Scientist: What is the target, and where does the binder sit on it?

Colleague: It is a virion structural protein. A 91-residue minibinder is modelled against a site made mostly of strands, with a small helical stretch and a loop. Every structure and binding outcome here is a computer prediction, not a measurement.

Scientist: The target sequence is: MANTFKNAAAAATGTSEVSVYTVPSATTTTVIGLTCANVTSTSPVKVSIRVFDTSASAHFFIVKNAEVFEGGSLVAVGGDQKLVLETGDIIKVESDTASSIDTIVSVMEQS

The starting binder sequence is: GELSADAYLDEDGTTKAYIEDEDTGEARVFTADADGNLREVDPDDEDLYYDVLDAIEENSGRDQAQVYQKNPGRAARMRALNRRAVALFRQ

Predicted starting complex, target first:
């Protein structure tokens, strides 16, 4: 069994949903941090974060239309909270504003 | 079709969930009590149906993330309940 710490990121996410992180084959992932930052500096932005749950063949929102003010960020996973994902699960991010959200995901992969 | 779940998890452990088939637009609303007893909300009970939808929409954002951060087991419980509701949707 291997334990690997890594980050995944997406820059300037807008209204087209992006896949920020996909769990590799034969892997269980613990998400230890998930942060979205409003990089516009000009307006509030609403961000949505959801997980594609491969076993359920469905998306589940972690947050939907969460407002992030200028110069601010949202910590969707942090502190004592952990989110556990399985092979094929995907973290996806979308906003209501073009080129507005930078996302960083910090994970530990156990394979 | 491809299902999407939007859920509100209260601090007392109760859940309201909206599940939509994104291909057809069919949607169903579920509630679960703190013990995990799952119930579909009848859309013909319009007052309750729209009250639950409004609660989900009002509570899907930043405040919901803070509830999860305070209660580490709640994310796992919510995902398990949402998986059960998705399974019922597909029956």
């Amino acid at each position: 069994m291997a334990n690997t710490f890594k980050n995944a990121a997406a820059a300037a996410t807008g209204t087209s949903e992006v896949s920020v992180y996909t769990v590799p084959s034969a892997t269980t992932t613990t998400v230890i941090g998930l942060t979205c930052a409003n990089v516009t500096s000009t307006s509030p932005v609403k961000v949505s974060i959801r997980v594609f749950d491969t076993s359920a063949s469905a998306h589940f929102f972690i947050v939907k239309n969460a407002e992030v003010f200028e110069g601010g960020s949202l910590v969707a996973v942090g502190g004592d909270q952990k989110l556990v994902l399985e092979t094929g699960d995907i973290i996806k991010v979308e906003s209501d504003t073009a080129s507005s959200i930078d996302t960083i995901v910090s994970v530990m992969e156990q394979s | 079709g491809e299902l999407s779940a939007d859920a509100y998890l209260d601090e007392d452990g109760t859940t309201k969930a909206y599940i939509e088939d994104e291909d057809t637009g069919e949607a169903r609303v579920f509630t679960a009590d703190a013990d995990g007893n799952l119930r579909e909300v009848d859309p013909d009970d319009e007052d309750l149906y729209y009250d639950v939808l409004d609660a989900i929409e009002e509570n899907s954002g930043r405040d919901q993330a803070q509830v999860y951060q305070k209660n580490p087991g709640r994310a796992a419980r919510m995902r398990a309940l949402n998986r059960r509701a998705v399974a019922l949707f597909r029956q």

How do the two meet?

Colleague: The binder's first strand pairs with a target strand, L3 and A5 making backbone hydrogen bonds to the target's H59 and, for A5, F61. Binder S4 and E22 engage target R50. From the second helix, R62 and Q69 hydrogen bond to the target's backbone. The third helix brings R79 and R83 to target D53, N82 and V86 to target F60, and R90 to target A56 and S57.

Scientist: Call the best design at each point the parent sequence. What happens with E22→D in a binder loop and R90→Y in the third helix?

Colleague: Predicted binding is greatly reduced. In the parent, E22 forms a salt bridge with target R50, and R90 hydrogen bonds to the backbone of target A56 and S57. The variant cannot be placed reliably on the target. Aspartate has less reach than glutamate, and tyrosine lacks arginine's several hydrogen bond donors, so either substitution could be responsible.

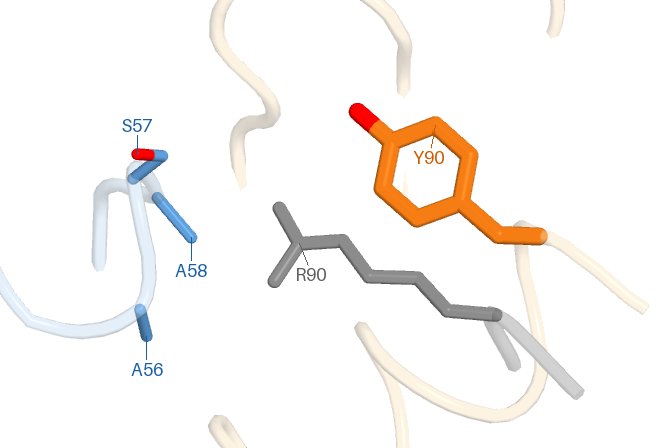
R90→Y beside target A56, S57 and A58, with the old side chain gray, the new one orange and target residues blue. Dashes in these pictures mark polar contacts in a single prediction; a bond that most other predictions lack is treated as absent in the text.

Scientist: What about A5→I in the first strand with S60→A in the first helix?

Colleague: The pair reduces predicted binding. I5 keeps the strand pairing and the contact with target F60, and A60 rests more fully against target K64. Elsewhere, binder R62 loses target S73 and L74, and binder V86 loses target A58. The binder may seat differently, but neither substitution can be singled out.

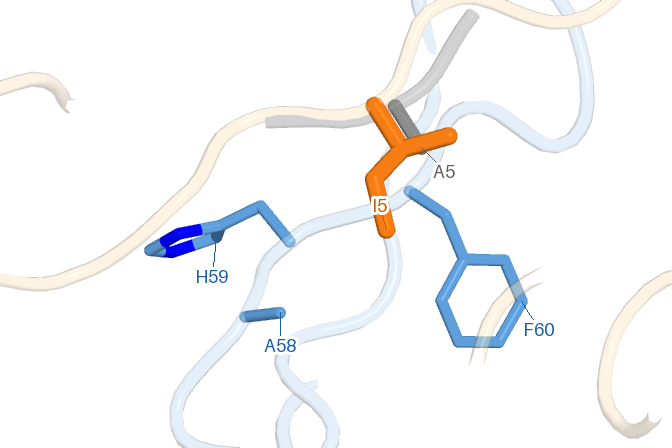
A5→I with target A58, H59 and F60.

Scientist: And R79→N, in the third helix?

Colleague: Predicted binding is sharply reduced. R79 forms salt bridges with target D53 and D89 and hydrogen bonds to the backbone of target V84. With asparagine, no dependable bound arrangement emerges. A short, neutral amide probably cannot replace arginine's reach and charge at this acidic patch.

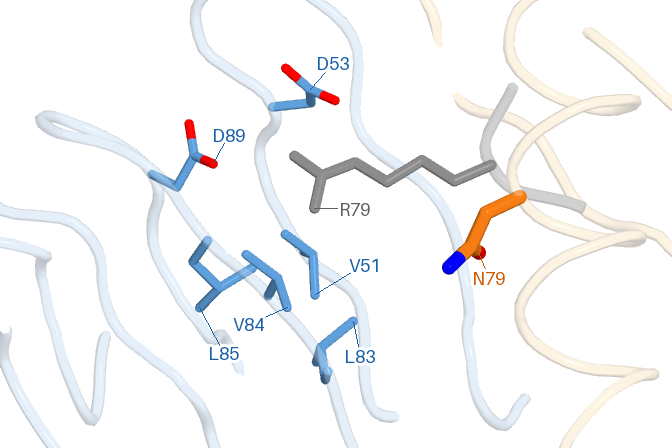
R79→N with target residues including D53, V84 and D89.

Scientist: What does A5→V do alone in the first strand?

Colleague: It improves predicted binding and becomes the parent sequence. Like alanine, valine pairs with the backbone of target H59 and F61 and lies against F60. Farther off, binder Y68 gains contact with target Q81, and binder Q69 settles against target V75. Valine's branched side chain favors strands, so it may steady the pairing while adding little bulk. Isoleucine favors strands too, but it is larger and came with another substitution.

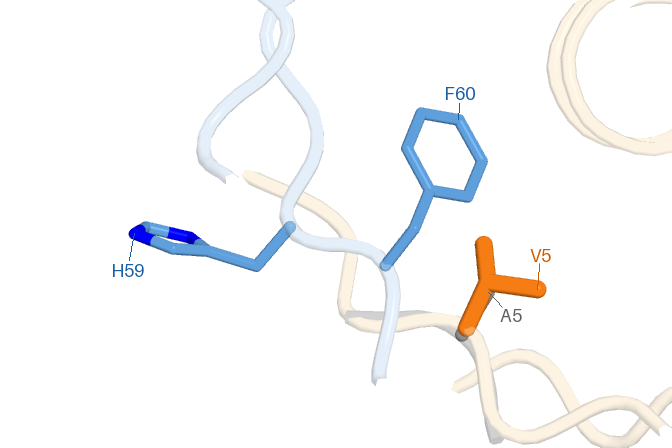
A5→V beside target H59 and F60.

Scientist: On that parent, how does R90→H near the binder's end fare?

Colleague: Predicted binding is reduced. Arginine's hydrogen bonds to the backbone of target A56 and S57 disappear, and histidine finds no lasting partner. Binder L3 gains a backbone bond to target S57, but binder E2 loses its hydrogen bond to target H59, and Q69 fits less closely against target V75. The cost could be local or lie in those wider changes.

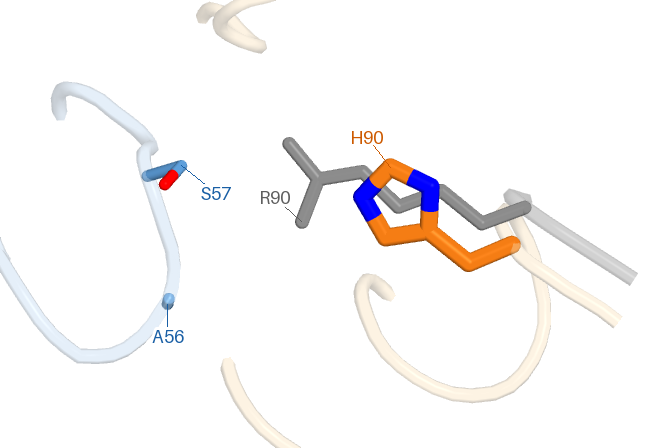
R90→H next to target A56 and S57.

Scientist: Suppose Q69→G in the second helix comes with P72→N in the third?

Colleague: Predicted binding is reduced, and the binder shifts on the target. Q69 hydrogen bonds to the backbone of target V75 and D80, whereas glycine holds no stable contact. P72's contact with target D80 gives way to a hydrogen bond from the N72 backbone to target Q81. Binder E2 and S60 also lose bonds to the target. Both substitutions add backbone freedom, which may loosen this region.

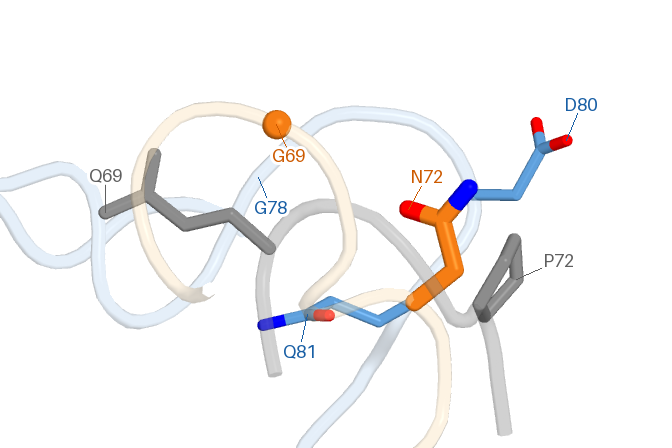
Q69→G and P72→N near target G78, D80 and Q81, with the old binder laid onto the new pose.

Scientist: What comes of R79→A in the third helix?

Colleague: Alanine reduces predicted binding. The salt bridges to target D53 and D89 and the bond to target V84 are gone, and a methyl group offers nothing in their place. That again suggests arginine's length and charge matter. The contacts don't explain why the penalty is milder than with asparagine, and the parents differ.

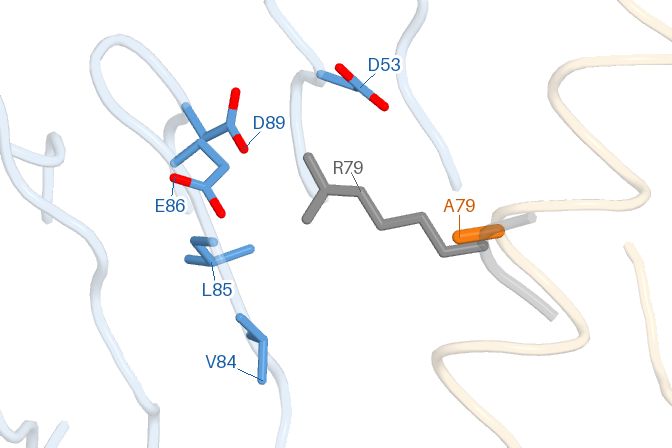
R79→A with target D53, V84, L85, E86 and D89.

Scientist: And Y68→L in the second helix?

Colleague: Predicted binding is essentially unchanged, so the parent keeps tyrosine. Its ring leans on target Q81, which leucine only grazes, while binder R90 gains contact with target S57 in the variant. The aromatic ring seems dispensable here.

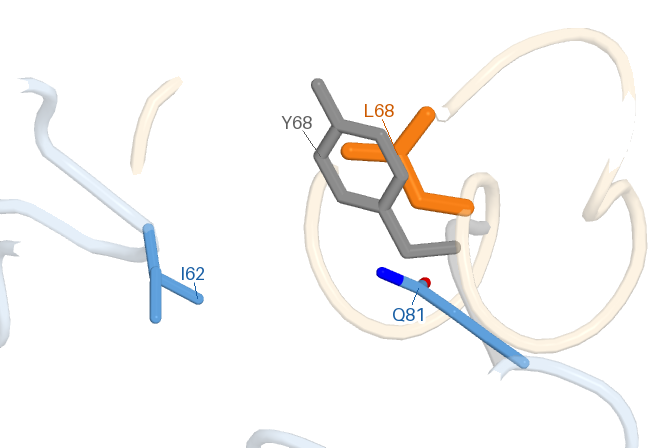
Y68→L near target I62 and Q81.

Scientist: How about R83→Y in the third helix?

Colleague: That reduces predicted binding. Tyrosine lies against target D53 and hydrogen bonds to it, but arginine's salt bridge is lost. So are binder E2's contacts with target H59 and binder Y68's with target Q81. A neutral hydroxyl is probably a poorer partner for this carboxylate than a positive charge.

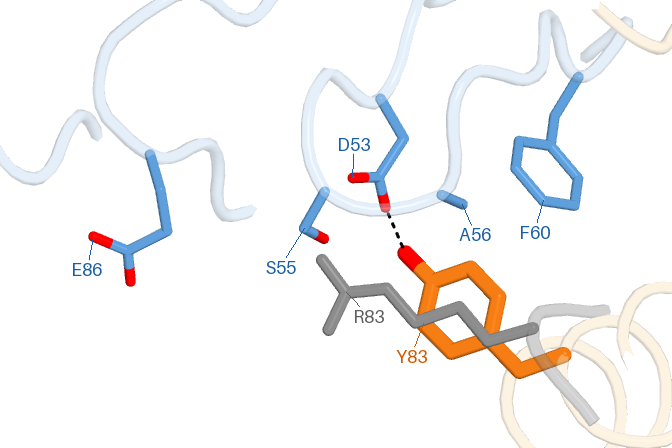
R83→Y with target D53, S55, A56, F60 and E86.

Scientist: What follows from E11→D in a loop together with Y68→M in the second helix?

Colleague: Predicted binding is improved, and both join V5 in the parent sequence. Neither acid at position 11 engages the target steadily, and methionine only brushes target Q81, where tyrosine rested. Binder Q69 moves its close contact from target V75 to G78. These small changes don't explain the gain, and neither substitution can take the credit alone.

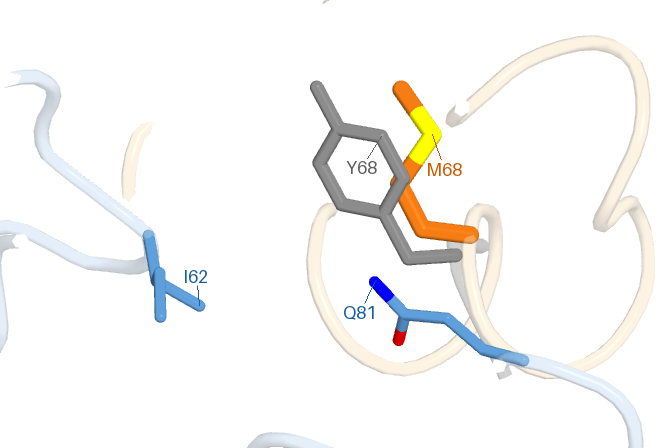
Y68→M near target I62 and Q81.

Scientist: What does S4→I do in the first strand?

Colleague: It greatly reduces predicted binding. Serine's hydroxyl hydrogen bonds to target R50, and with isoleucine the complex has no trustworthy placement. A bulky hydrocarbon side chain cannot make that bond and may crowd the paired strands.

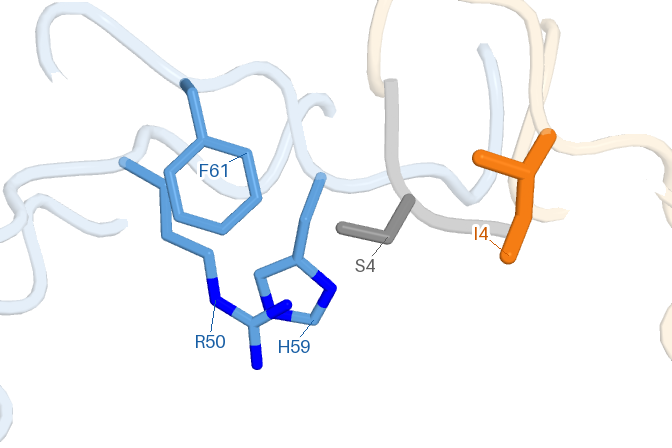
S4→I near target R50, H59 and F61, with the variant laid onto the earlier design's pose.

Scientist: And D6→Y in the first strand with Q69→E in the second helix?

Colleague: Predicted binding is strongly reduced. Tyrosine contacts target F61 and K64, as aspartate does. The visible change is at binder position 69, where the hydrogen bonds to target V75, D80 and Q81 vanish and glutamate merely skims the loop. Glutamine's amide can donate a hydrogen bond to a backbone carbonyl, which a carboxylate cannot. That is a plausible cause, though Y6 may contribute.

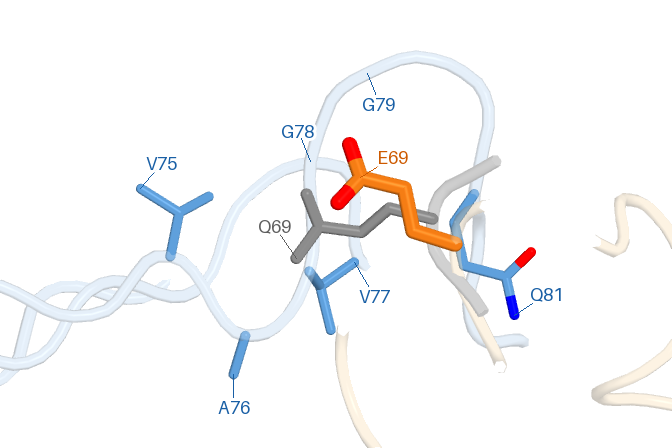
Q69→E with target V75, A76, V77, G78, G79 and Q81.

Scientist: What about D6→A alone, in that same strand?

Colleague: It leaves predicted binding about unchanged, and aspartate stays. Alanine hardly reaches target F61 and K64, so aspartate's fuller contact with them appears to add little.

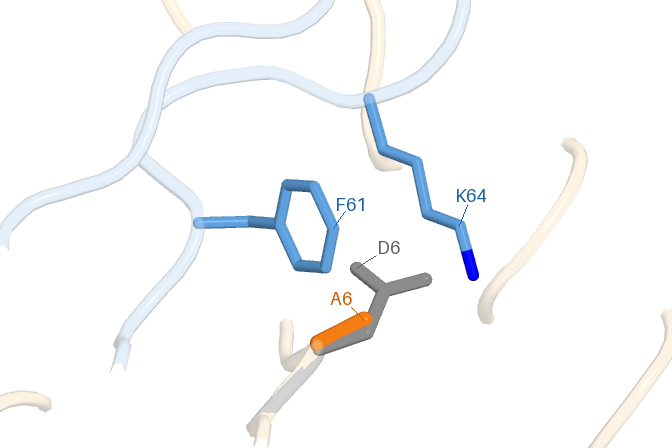
D6→A beside target F61 and K64.

Scientist: How does S4→K fare, two residues earlier?

Colleague: Predicted binding is reduced by a wide margin. Lysine lies against target F61, and the hydrogen bond to target R50 is lost. Binder D6 gains a salt bridge with target K64, but binder S60 and R62 lose their bonds to target K64 and S73, respectively. Lysine's charge may be unwelcome near R50. Taken with isoleucine, it suggests this position suits a small hydrogen bond acceptor.

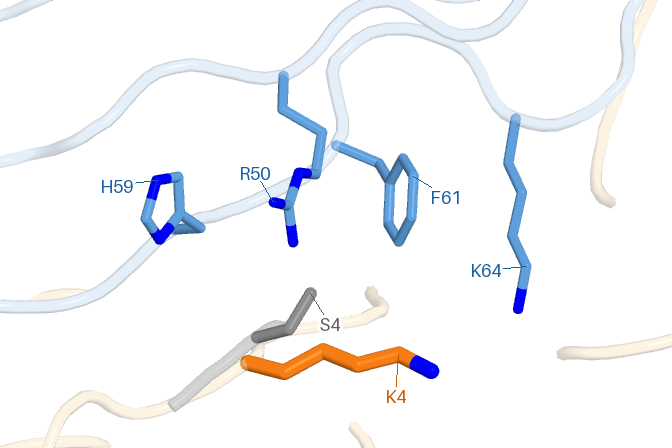
S4→K with target R50, H59, F61 and K64.

Scientist: And T15→L, in the second strand?

Colleague: Predicted binding is improved, so leucine enters the parent sequence. Neither residue has a persistent target contact. Binder L3 gains a backbone bond to target S57, while binder V86 loses touch with target A58. The effect may run through the binder's own fold, but the contacts don't establish a cause.

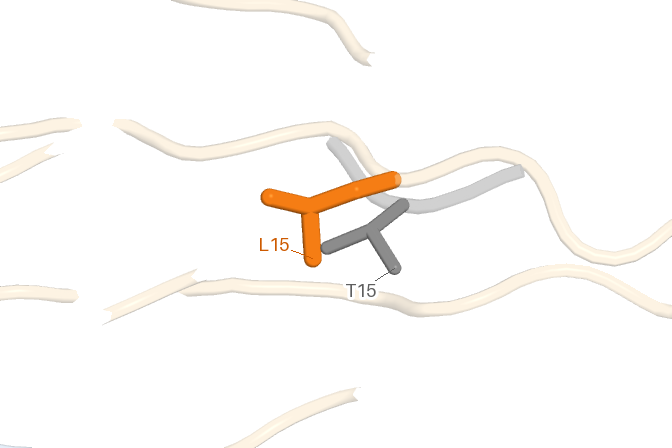
T15→L, with no target residue close enough to be drawn.

Scientist: What happens with E2→G, in the loop at the binder's start?

Colleague: This improves predicted binding and is carried forward. In the parent, E2 rests against target F52, while glycine makes no regular contact. Binder V86 regains target A58, and L3 gives up its bond to target S57. Removing a charged side chain or freeing the chain's end might help the binder settle, though that is conjecture.

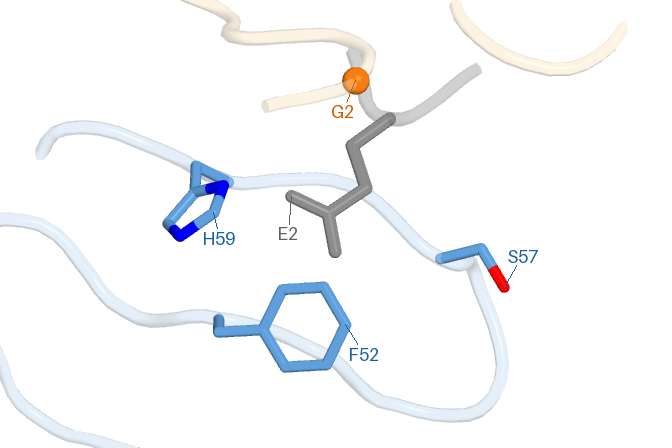
E2→G near target F52, S57 and H59.

Scientist: What about R90→N in the third helix?

Colleague: Predicted binding is practically unchanged, and the parent keeps arginine. Asparagine gives up the bonds to target A56 and S57 and forms no steady replacement. Those bonds therefore look dispensable in this parent, which cautions against blaming the histidine result on their loss alone.

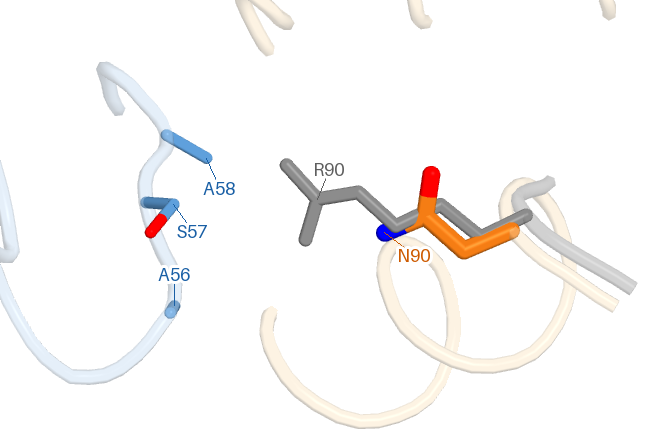
R90→N beside target A56, S57 and A58.

Scientist: And R79→E, in the same helix?

Colleague: Predicted binding is heavily reduced. The salt bridge to target D53 and the bond to the backbone of target V84 give way to a negative charge close to D53. Repulsion probably compounds the loss of arginine. New links from binder D6 to target K64 and binder R83 to target S55 don't compensate.

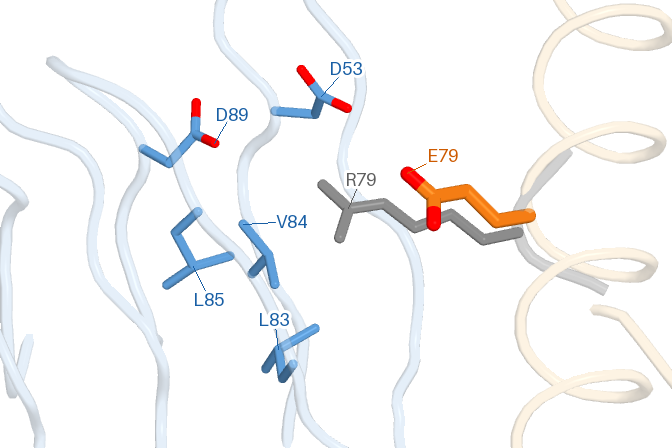
R79→E with target D53, L83, V84, L85 and D89.

Scientist: What does N82→Y do, a turn further along?

Colleague: It reduces predicted binding markedly. Tyrosine keeps asparagine's contact with target F60 and adds contact and a hydrogen bond with target D53. Other contacts appear too, including a salt bridge from binder R83 to target E86, but binder Q69 loses its hold on target V75 and G78. The large ring may gain locally while disturbing the fit across the site.

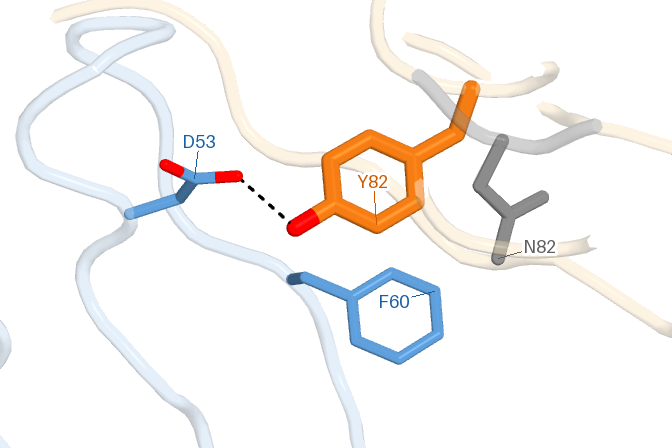
N82→Y beside target D53 and F60.

Scientist: Which design comes out best overall?

Colleague: The one carrying E2→G, A5→V, E11→D, T15→L and Y68→M. Its predicted binding is greatly improved over the start, and its interface is modelled with confidence.

Its sequence is: GGLSVDAYLDDDGTLKAYIEDEDTGEARVFTADADGNLREVDPDDEDLYYDVLDAIEENSGRDQAQVMQKNPGRAARMRALNRRAVALFRQ

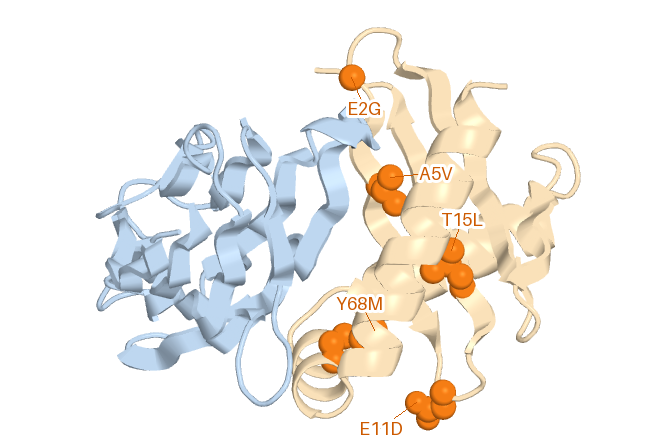
The whole final complex, with the target pale blue, the binder pale orange and the side chains that differ from the start as orange spheres.

Scientist: So what does this target want from a binder?

Colleague: The predictions favor a binder strand paired with target H59 and F61, with valine at position 5 against target F60 and a small serine at position 4 for target R50. They also favor long, positive side chains at binder positions 79 and 83, facing target D53. Position 82 does better with compact asparagine than with tyrosine. Glutamine at 69 looks valuable for bonding to the backbone of target V75, though it only changes alongside other substitutions. Binder E22, R62 and V86 also line the interface, but their separate contributions are untested.

Binder positions 6 and 68 tolerate some change, and 90 accepts asparagine in one parent but not histidine in another. Glycine at 2 and leucine at 15 are favored without steady target contact. What the predictions discourage is bulk at 4 or 82, losing the positive charge at 79 or 83, and putting an acid at 79 beside target D53.